A binder to this site on the fimbria/pilus periplasmic chaperone of Enterobacteriaceae has a mixed surface to cover. Aliphatic and aromatic side chains share the strands with polar and charged ones, and loops and short helices border them. The problem is to bury the greasy parts without stripping water from polar groups that get no partner in return.

The target sequence is: MRSYRLLSVFSKRILSGRRVYLILFLLARPAFAVVNVEGTRVIFNSGESVSSVNLINSGEMPALVQLWFDKGDILAAPESSKTPLIAIPPVFRLQPGELRDIKLQLVSRDKLPRDRETLYWLNIYQVPPNTLSQGAAKRVILPLRLRMKVFIRPASIFRPDETDGQRLQFRFKDNSRKMIIISNPSPWYMALSTLDVGNENTGGMMLAPGESKEVTLRNVINSAKVQYEVVNDNGSRWKCSGQVNQDTFSSAICS

The starting binder is a nanobody of 119 residues: QLQLVESGGGLVQPGGSLRLSCEASGFTVKRSMTGWYRQAPGKQRELVAFIFFGGPIFYADSVKGRFTISRDNAKNTVYLQMNSLRPEDTAIYYCAAFRLPVTRTVDYWGKGTPVTVSS

Backbone model:
């Protein structure tokens, strides 16, 4: 299943009657535009009104790209979402190998909360211009859509550090120890790439400012140890560890 | 059930004009990306003109200033006005649409309308 062992067939170059191997490998080529974005999130700290994203087309075909923002509804059309954000330019063509910086403008903070982070989403929607022959017209080829978090911080909120990741609070919901409650009393969104309780991996999650979530454990856990990782502004992770208390909320230590 | 039907192609002299129409049924062009592609004999299909979600427009360099894409939401139709036609504009012209349905994005193509520009 690891057919991508870095083309060991190239180093195998056994040309003594192995022409079949070479011919077979020439059939495996990608056929799509593949627009990628550098980074996983955009942050507008206090006083910032401009940011950017880098887009690259790493595929072999040109791509048409449209950018728009939404409030978290992935089904919202570009014209139906009202956000204070614009992309400049909002539509364009990316040639194969082309890298382009796109300006993101925050036009107003006036209607945003002054005591907590606000979250919007940048949509990066691509349609390959040369994707179908007539024979392929019977097959549906889905355009790629990427969604990227955009955080806006008011003046009262500084960039968080790992000690702010320690502010998440944990307890068991009841004596069964089959549910834990996780609370985010901080003014930031807390994106967890991992959350482990004892020997159980519950996966990643995100908690909005002031949000509490219940997590149901599938298995009997071997300990009340909690471990999680918070994704920071740069896409790196703070590693956090602590205990889940029975009757009171507890916190972790992050590094 | 979901269809795109092109019309308006034909034979025209260099420097002439044609207006292509693409009528959609089963969905609305207003809430779609829609556009025109063309394929000349022996060549790959290429983008001509495109309307993105919400109305922004793109033209290929080879047709910019000569062709105009538009849509009529009341008739659920997309148009391509082709002016100052050249022999290299000879191709089969296809209409395409792309939507954001509830569960996935889907694309549709018409059958094409031939355009011949000959002196």
């Amino acid at each position: 299943m690891r057919s991508y062992r870095l083309l060991s067939v190239f180093s195998k170059r056994i040309l003594s009657g192995r022409r079949v191997y070479l011919i077979l490998f020439l059939l495996a080529r990608p056929a799509f535009a593949v627009v990628n974005v550098e980074g996983t999130r955009v942050i507008f700290n206090s006083g910032e009104s401009v940011s950017s994203v880098n887009l690259i087309n790493s595929g072999e075909m040109p791509a048409l790209v449209q950018l728009w923002f939404d409030k978290g509804d992935i089904l919202a059309a570009p014209e139906s979402s009202k956000t204070p954000l614009i992309a400049i330019p909002p539509v364009f063509r990316l040639q194969p190998g082309e890298l382009r910086d796109i300006k993101l403008q925050l036009v107003s903070r006036d209607k945003l909360p002054r005591d907590r982070e606000t979250l919007y989403w940048l949509n990066i929607y691509q349609v390959p211009p040369n994707t179908l022959s007539q024979g392929a017209a019977k097959r549906v080829i889905l355009p790629l859509r990427l969604r990227m978090k955009v955080f806006i911080r008011p003046a009262s909120i500084f960039r968080p550090d790992e000690t702010d990741g320690q502010r998440l609070q944990f307890r068991f919901k009841d004596n069964s120890r089959k549910m834990i409650i996780i609370s985010n009393p901080s003014p930031w969104y807390m994106a967890l790439s991992t959350l482990d309780v004892g020997n159980e991996n519950t996966g990643g999650m995100m908690l909005a400012p002031g949000e509490s979530k219940e997590v149901t454990l599938r298995n009997v856990i071997n300990s009340a140890k909690v471990q999680y990782e918070v994704v920071n502004d740069n896409g790196s992770r703070w590693k956090c560890s602590g205990q889940v208390n029975q009757d009171t909320f507890s916190s972790a230590i992050c590094s | 059930q979901l269809q795109l039907v092109e019309s308006g192609g034909g034979l025209v002299q260099p420097g002439g004009s044609l207006r292509l129409s693409c009528e959609a049924s089963g969905f609305t062009v207003k809430r779609s990306m829609t556009g025109w592609y063309r394929q000349a004999p022996g060549k790959q299909r290429e983008l001509v003109a495109f309307i993105f979600f919400g109305g922004p427009i793109f033209y290929a360099d080879s047709v910019k200033g000569r062709f105009t894409i538009s849509r009529d939401n009341a008739k659920n139709t997309v148009y391509l006005q082709m002016n100052s036609l050249r022999p290299e504009d000879t191709a089969i012209y296809y209409c395409a649409a792309f939507r954001l349905p509830v569960t996935r994005t889907v694309d549709y193509w018409g059958k094409g309308t031939p355009v011949t520009v000959s002196s």

Structures and effects on binding are all computed here, and none has been measured. Numbering runs sequentially along each chain and follows no antibody scheme.

In the starting model, the binder's CDR2 lays Phe50, Phe52, Phe53, Pro56 and Phe58 across the target's strands. Met33 of CDR1, with Phe98 and Leu100 of CDR3, covers the area around target Tyr125 and Val127, while the framework meets target Pro129 and Leu132. Each mutant is made from the best design so far, the incumbent, and judged against it.

We begin with Phe53Ile and Arg104Gly. Binder Phe53 lies against target Gln66, Trp68, Pro78 and Tyr125, with a backbone hydrogen bond to that glutamine, whereas binder Arg104 only grazes target Leu142. Introduce the pair and what you get is a decline in predicted binding. The mutant cannot be placed reliably on the target. Losing the well-surrounded ring is the likelier cause, though glycine may also loosen CDR3.

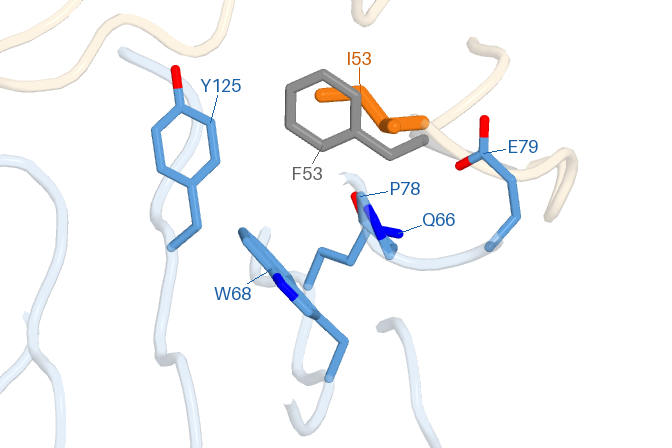
Phe53Ile, with the old side chain gray, the new one orange, and target residues including Gln66, Trp68, Pro78 and Tyr125 blue. These views use one predicted model apiece and draw its polar contacts as dashes; a bond that most other predictions lack is treated as absent in the text.

Next come Met33Asp and Asp107Trp. Binder Met33 rests on target Gln66, Tyr125 and Val127, and binder Asp107 has no lasting contact. In this mutant, predicted recognition of the target is far poorer, and no dependable pose emerges. Burying a carboxylate where methionine sat should be costly, but the bulky tryptophan could share the blame.

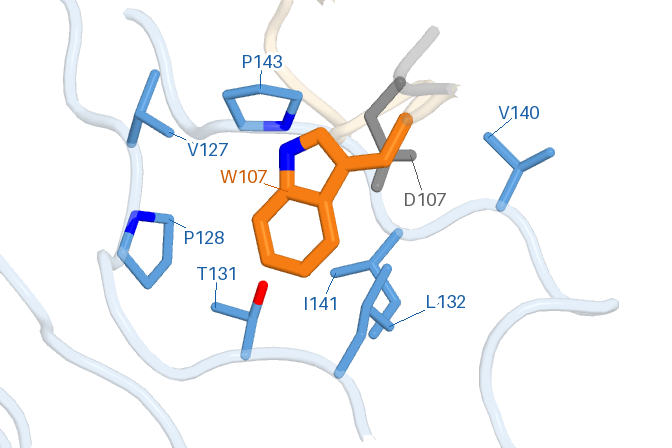
Asp107Trp, with the mutant laid onto the earlier design's pose, near target Val127, Pro128, Leu132 and Ile141.

Leu100Thr and Arg104Ser both fall in CDR3, where the leucine touches target Trp68 and Tyr125 and the arginine brushes target Leu142. Given these mutations, the binder is expected to fall short of the incumbent. Its placement is uncertain. Threonine, shorter and more polar, plausibly covers the aromatic pair less well, although its effect cannot be separated from the serine's.

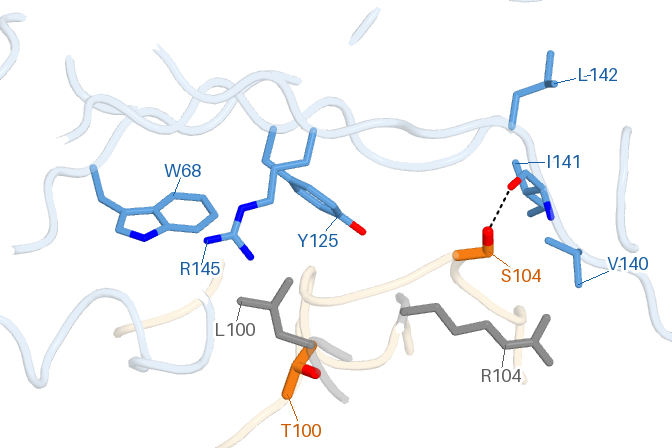
Leu100Thr and Arg104Ser, with target Trp68, Tyr125, Leu142 and their neighbors.

Arg104Lys alone keeps the positive charge at that glancing contact with target Leu142. Swap in lysine and the binder ends up with about the incumbent's predicted affinity, so the mutation is not kept. The lysine meets target Ile141, binder Tyr37 and Arg45 engage target Asn130, and binder Asp61 forms a salt bridge with target Arg93. Meanwhile binder Leu47 leaves target Pro129, and binder Leu100 leaves target Tyr125. The gains and losses may simply cancel.

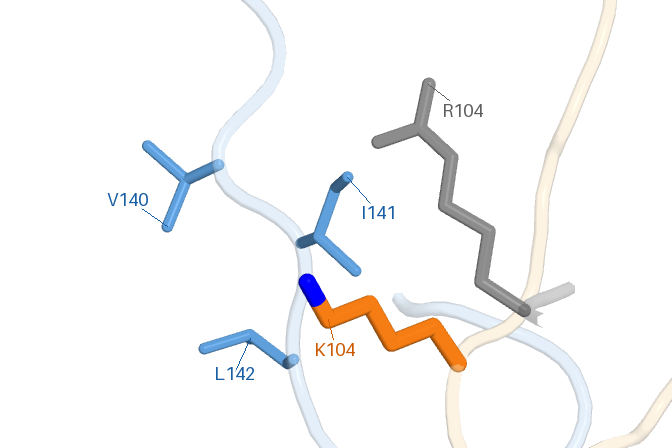
Arg104Lys beside target Val140, Ile141 and Leu142.

Lys30Tyr and Phe98Trp add aromatic bulk to CDR1 and CDR3. The lysine scarcely reaches target Glu79, and the phenylalanine sits on target Val127. Introduce both and the computed result is weaker binding. The tyrosine now leans on target Glu79 and the tryptophan on target Pro128, but binder Leu100 loses target Tyr125. Perhaps the larger indole disturbs the neighboring CDR3 packing, though either mutation could be responsible.

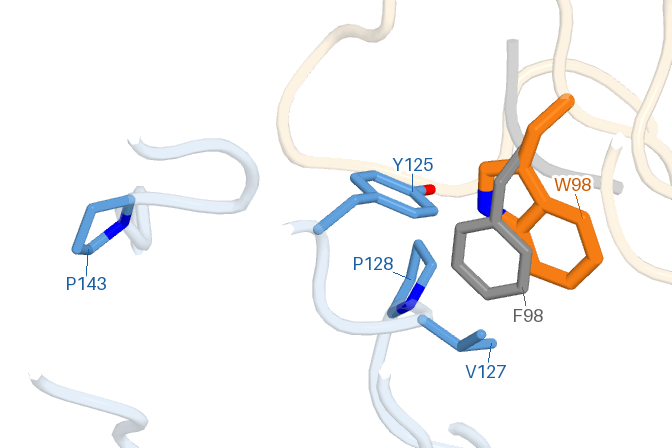
Phe98Trp among target Tyr125, Val127, Pro128 and Pro143.

Thr105Phe enlarges a CDR3 residue that just skims target Val140 and Leu142. In this mutant, predicted recognition is essentially unchanged. The new ring reaches target Tyr125, and binder Asp61 pairs with target Arg93. The contacts do not explain why these additions bring no benefit, and the starting design remains the incumbent.

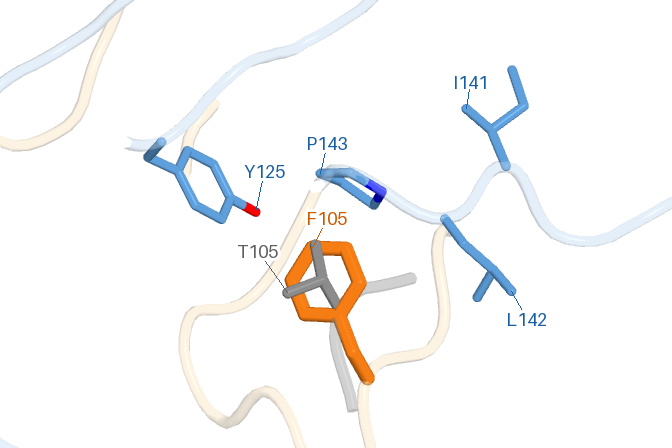
Thr105Phe with target Tyr125, Ile141, Leu142 and Pro143.

Thr105Asp puts an acid in place of the same lightly engaged threonine. Given the aspartate, the mutant is expected to bind about as well as the incumbent, and it is not carried forward. The new residue has no persistent partner on the target and can presumably stay hydrated. A position indifferent to both a ring and a charge probably contributes little.

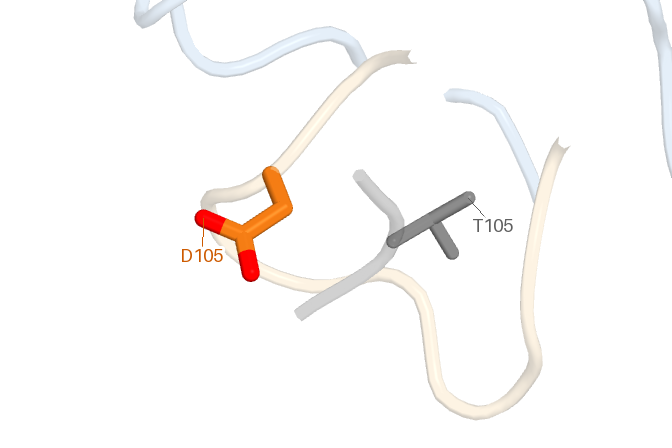
Thr105Asp, with the old binder laid onto the new pose and no target residue near enough to draw.

Pro56Arg takes us back to CDR2, where the proline rests on target Val91. Swap in arginine and the nanobody ends up a far weaker binder in the prediction. There is no trustworthy pose to inspect, but a long cation seems a poor substitute for a compact ring against valine. The proline may also help hold the loop's shape.

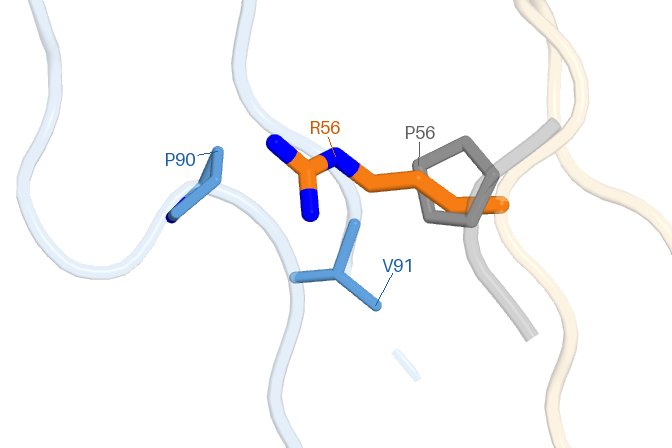
Pro56Arg next to target Pro90 and Val91.

Phe53Thr changes only the CDR2 ring that nestles among target Gln66, Trp68, Pro78 and Tyr125. Introduce threonine and what you get is a large drop in predicted binding, with no well-defined complex. This time the effect belongs to position 53 alone. Threonine could in principle keep the backbone hydrogen bond, so the missing aromatic surface is the likely explanation, consistent with the earlier isoleucine mutant.

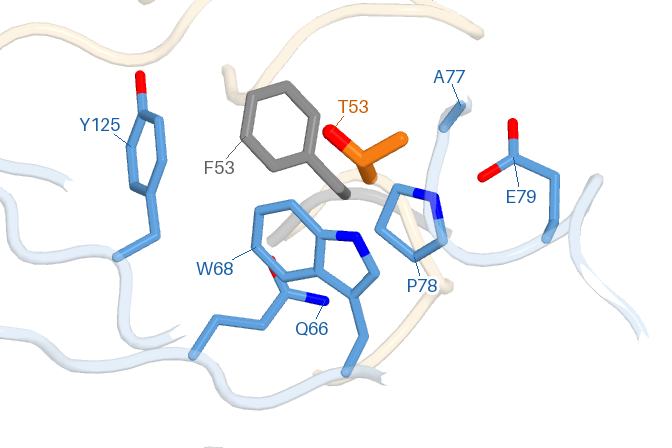
Phe53Thr, with the mutant laid onto the earlier design's pose, among target Gln66, Trp68, Pro78 and Tyr125.

Phe53Asn with Leu100Pro alters two binder residues that both touch target Trp68 and Tyr125. In this double mutant, modelled recognition is much poorer, and the binding geometry is unresolved. A small polar residue at 53 could suffice, judging by threonine, so we cannot tell how much the proline adds.

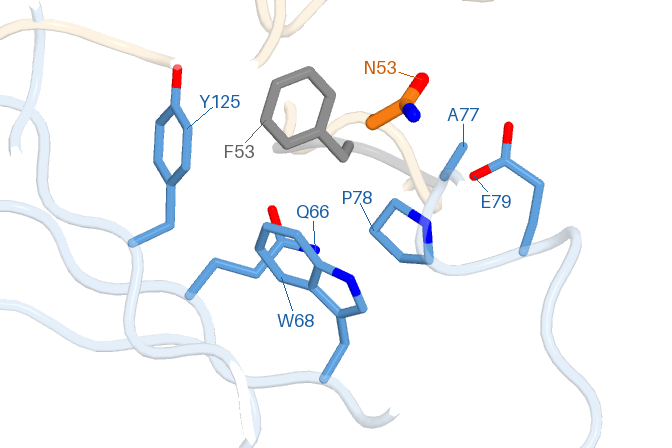
Phe53Asn, superimposed on the earlier design's pose, with target Gln66, Trp68, Pro78 and Tyr125.

Phe52Asn replaces the adjacent CDR2 ring, which covers target Leu64, Gln66 and Val91. Given asparagine here, the mutant is expected to fall far short of the incumbent in binding. No convincing arrangement is found. A small amide presumably leaves the target's leucine and valine poorly covered and is itself costly to bury.

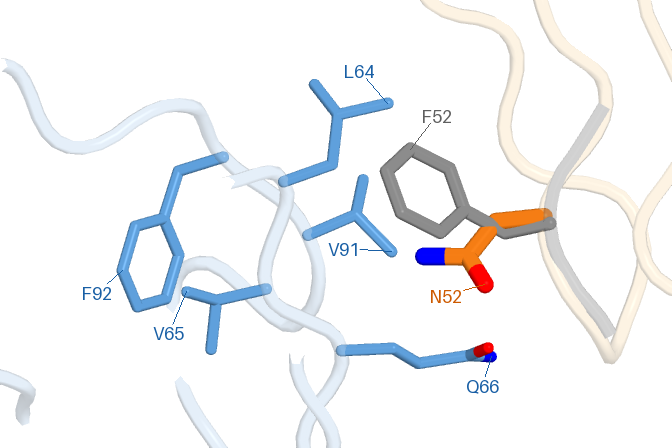
Phe52Asn, placed on the earlier design's pose, facing target Leu64, Gln66 and Val91.

Phe52Leu changes that same ring, now alongside Arg104Pro at the marginal contact with target Leu142. Swap in both and the nanobody ends up a stronger predicted binder, making this the new incumbent. Binder Leu52 holds target Gln66 and Val91, though not Leu64, and binder Pro104 settles against target Leu142. Binder Phe98 gains target Pro128, while binder Leu47 and Leu100 lose target Pro129 and Tyr125, respectively. Leucine probably preserves the nonpolar cover that asparagine could not, and proline may stiffen CDR3 usefully. Neither can be credited alone, and both go forward.

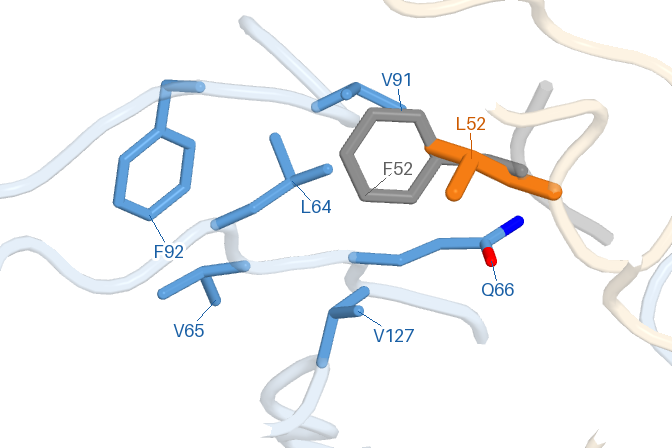
Phe52Leu with target Leu64, Gln66, Val91 and nearby residues.

Phe98Trp now appears by itself, in a background where the phenylalanine contacts target Pro128. Introduce the indole and predicted binding declines steeply, leaving no reliable pose. Both mutants carrying this tryptophan have lost ground, and here it is the only change. I read that as limited room at position 98, even for another aromatic.

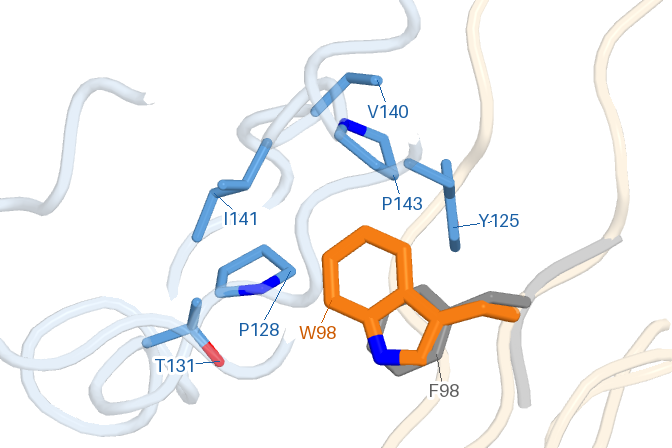
Phe98Trp near target Tyr125, Pro128, Thr131 and Ile141.

Leu100Met exchanges a branched CDR3 side chain, which in the incumbent touches target Trp68 and Ala77, for a longer unbranched one. In this mutant, computed recognition is poorer. Methionine keeps target Trp68 and trades Ala77 for Pro78, which hardly explains the loss. Its flexibility may cost more to restrain, and a preference for leucine would also fit the threonine and proline double mutants.

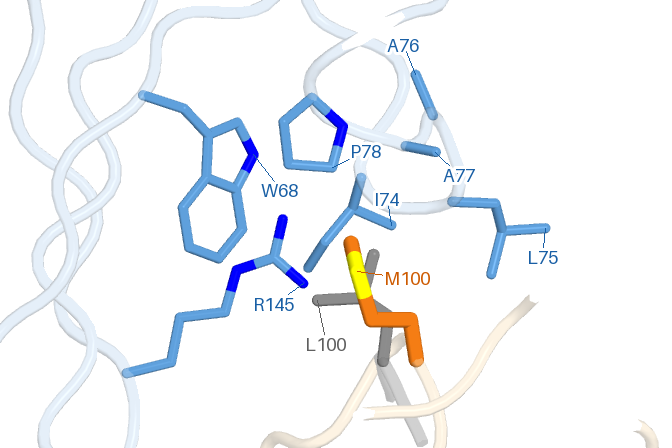
Leu100Met beside target Trp68, Ala77, Pro78 and their neighbors.

Phe58Asp puts a carboxylate in CDR2 where a ring lies against target Leu64 and Arg93. Given this mutation, the design is expected to surpass the incumbent in binding, and it takes over. The aspartate still touches both residues and adds a salt bridge to the arginine. Binder Phe50 also picks up target Leu64 and Val127, and binder Thr105 picks up target Ile141. The acid probably pays its way because a countercharge is waiting, while Phe50 helps cover the nonpolar surface nearby.

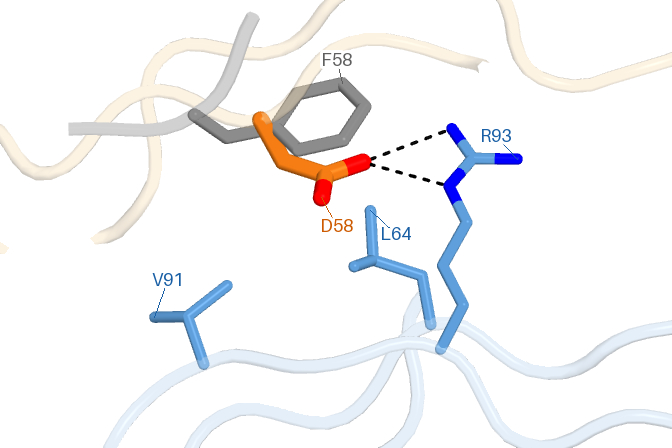
Phe58Asp with target Leu64, Val91 and Arg93.

Val102Arg changes a CDR3 residue with no consistent hold on the target. Swap in arginine and the binder ends up much like the incumbent in predicted affinity, so valine stays. The arginine reaches target Leu75, but binder Thr105 lets go of target Ile141, which looks like an even trade at the rim.

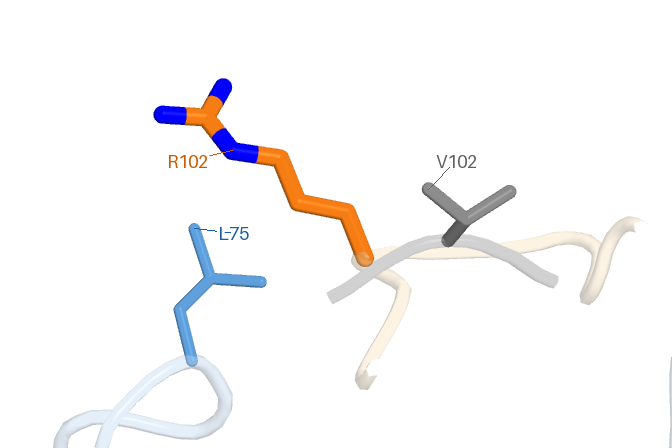
Val102Arg near target Leu75, with the old binder laid onto the new pose.

The best design overall carries Phe52Leu, Phe58Asp and Arg104Pro. It is predicted to bind far better than the starting nanobody, although confidence in its modelled interface is only moderate.

Its sequence is: QLQLVESGGGLVQPGGSLRLSCEASGFTVKRSMTGWYRQAPGKQRELVAFILFGGPIDYADSVKGRFTISRDNAKNTVYLQMNSLRPEDTAIYYCAAFRLPVTPTVDYWGKGTPVTVSS

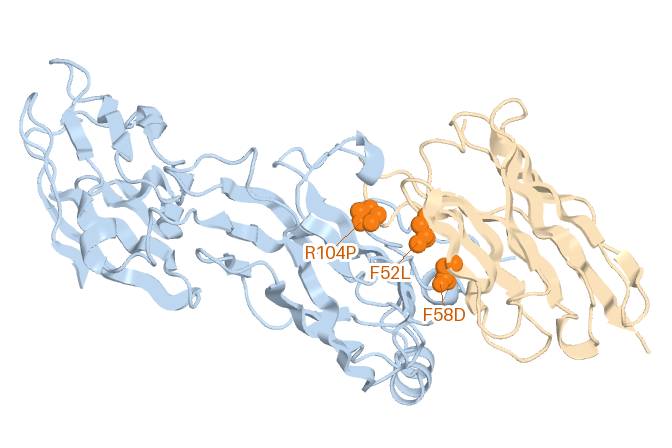
The whole final complex, with the target pale blue, the binder pale orange and the side chains that differ from the start as orange spheres.

What the predictions favor against this target is a closely fitted nonpolar center with an acid beside it. In the binder's CDR2, that means phenylalanine at 53 against target Trp68, Pro78 and Tyr125, a hydrophobic residue such as leucine at 52 and proline at 56 over target Val91, and aspartate at 58 facing target Arg93. In CDR3 they favor phenylalanine at 98 by target Pro128 and leucine at 100 on target Trp68. Binder Met33, over target Tyr125 and Val127, and binder Pro104, which meets target Leu144 in the final model, also look worth keeping, though the evidence for each comes from paired mutations.

Binder positions 102 and 105 tolerate the substitutions tried without rewarding them, so an extra contact need not mean better predicted binding. The changes to avoid in the binder are small polar residues at 52 or 53, arginine at 56, tryptophan at 98 and methionine at 100. New charge is favored where the target offers an opposite charge to meet it.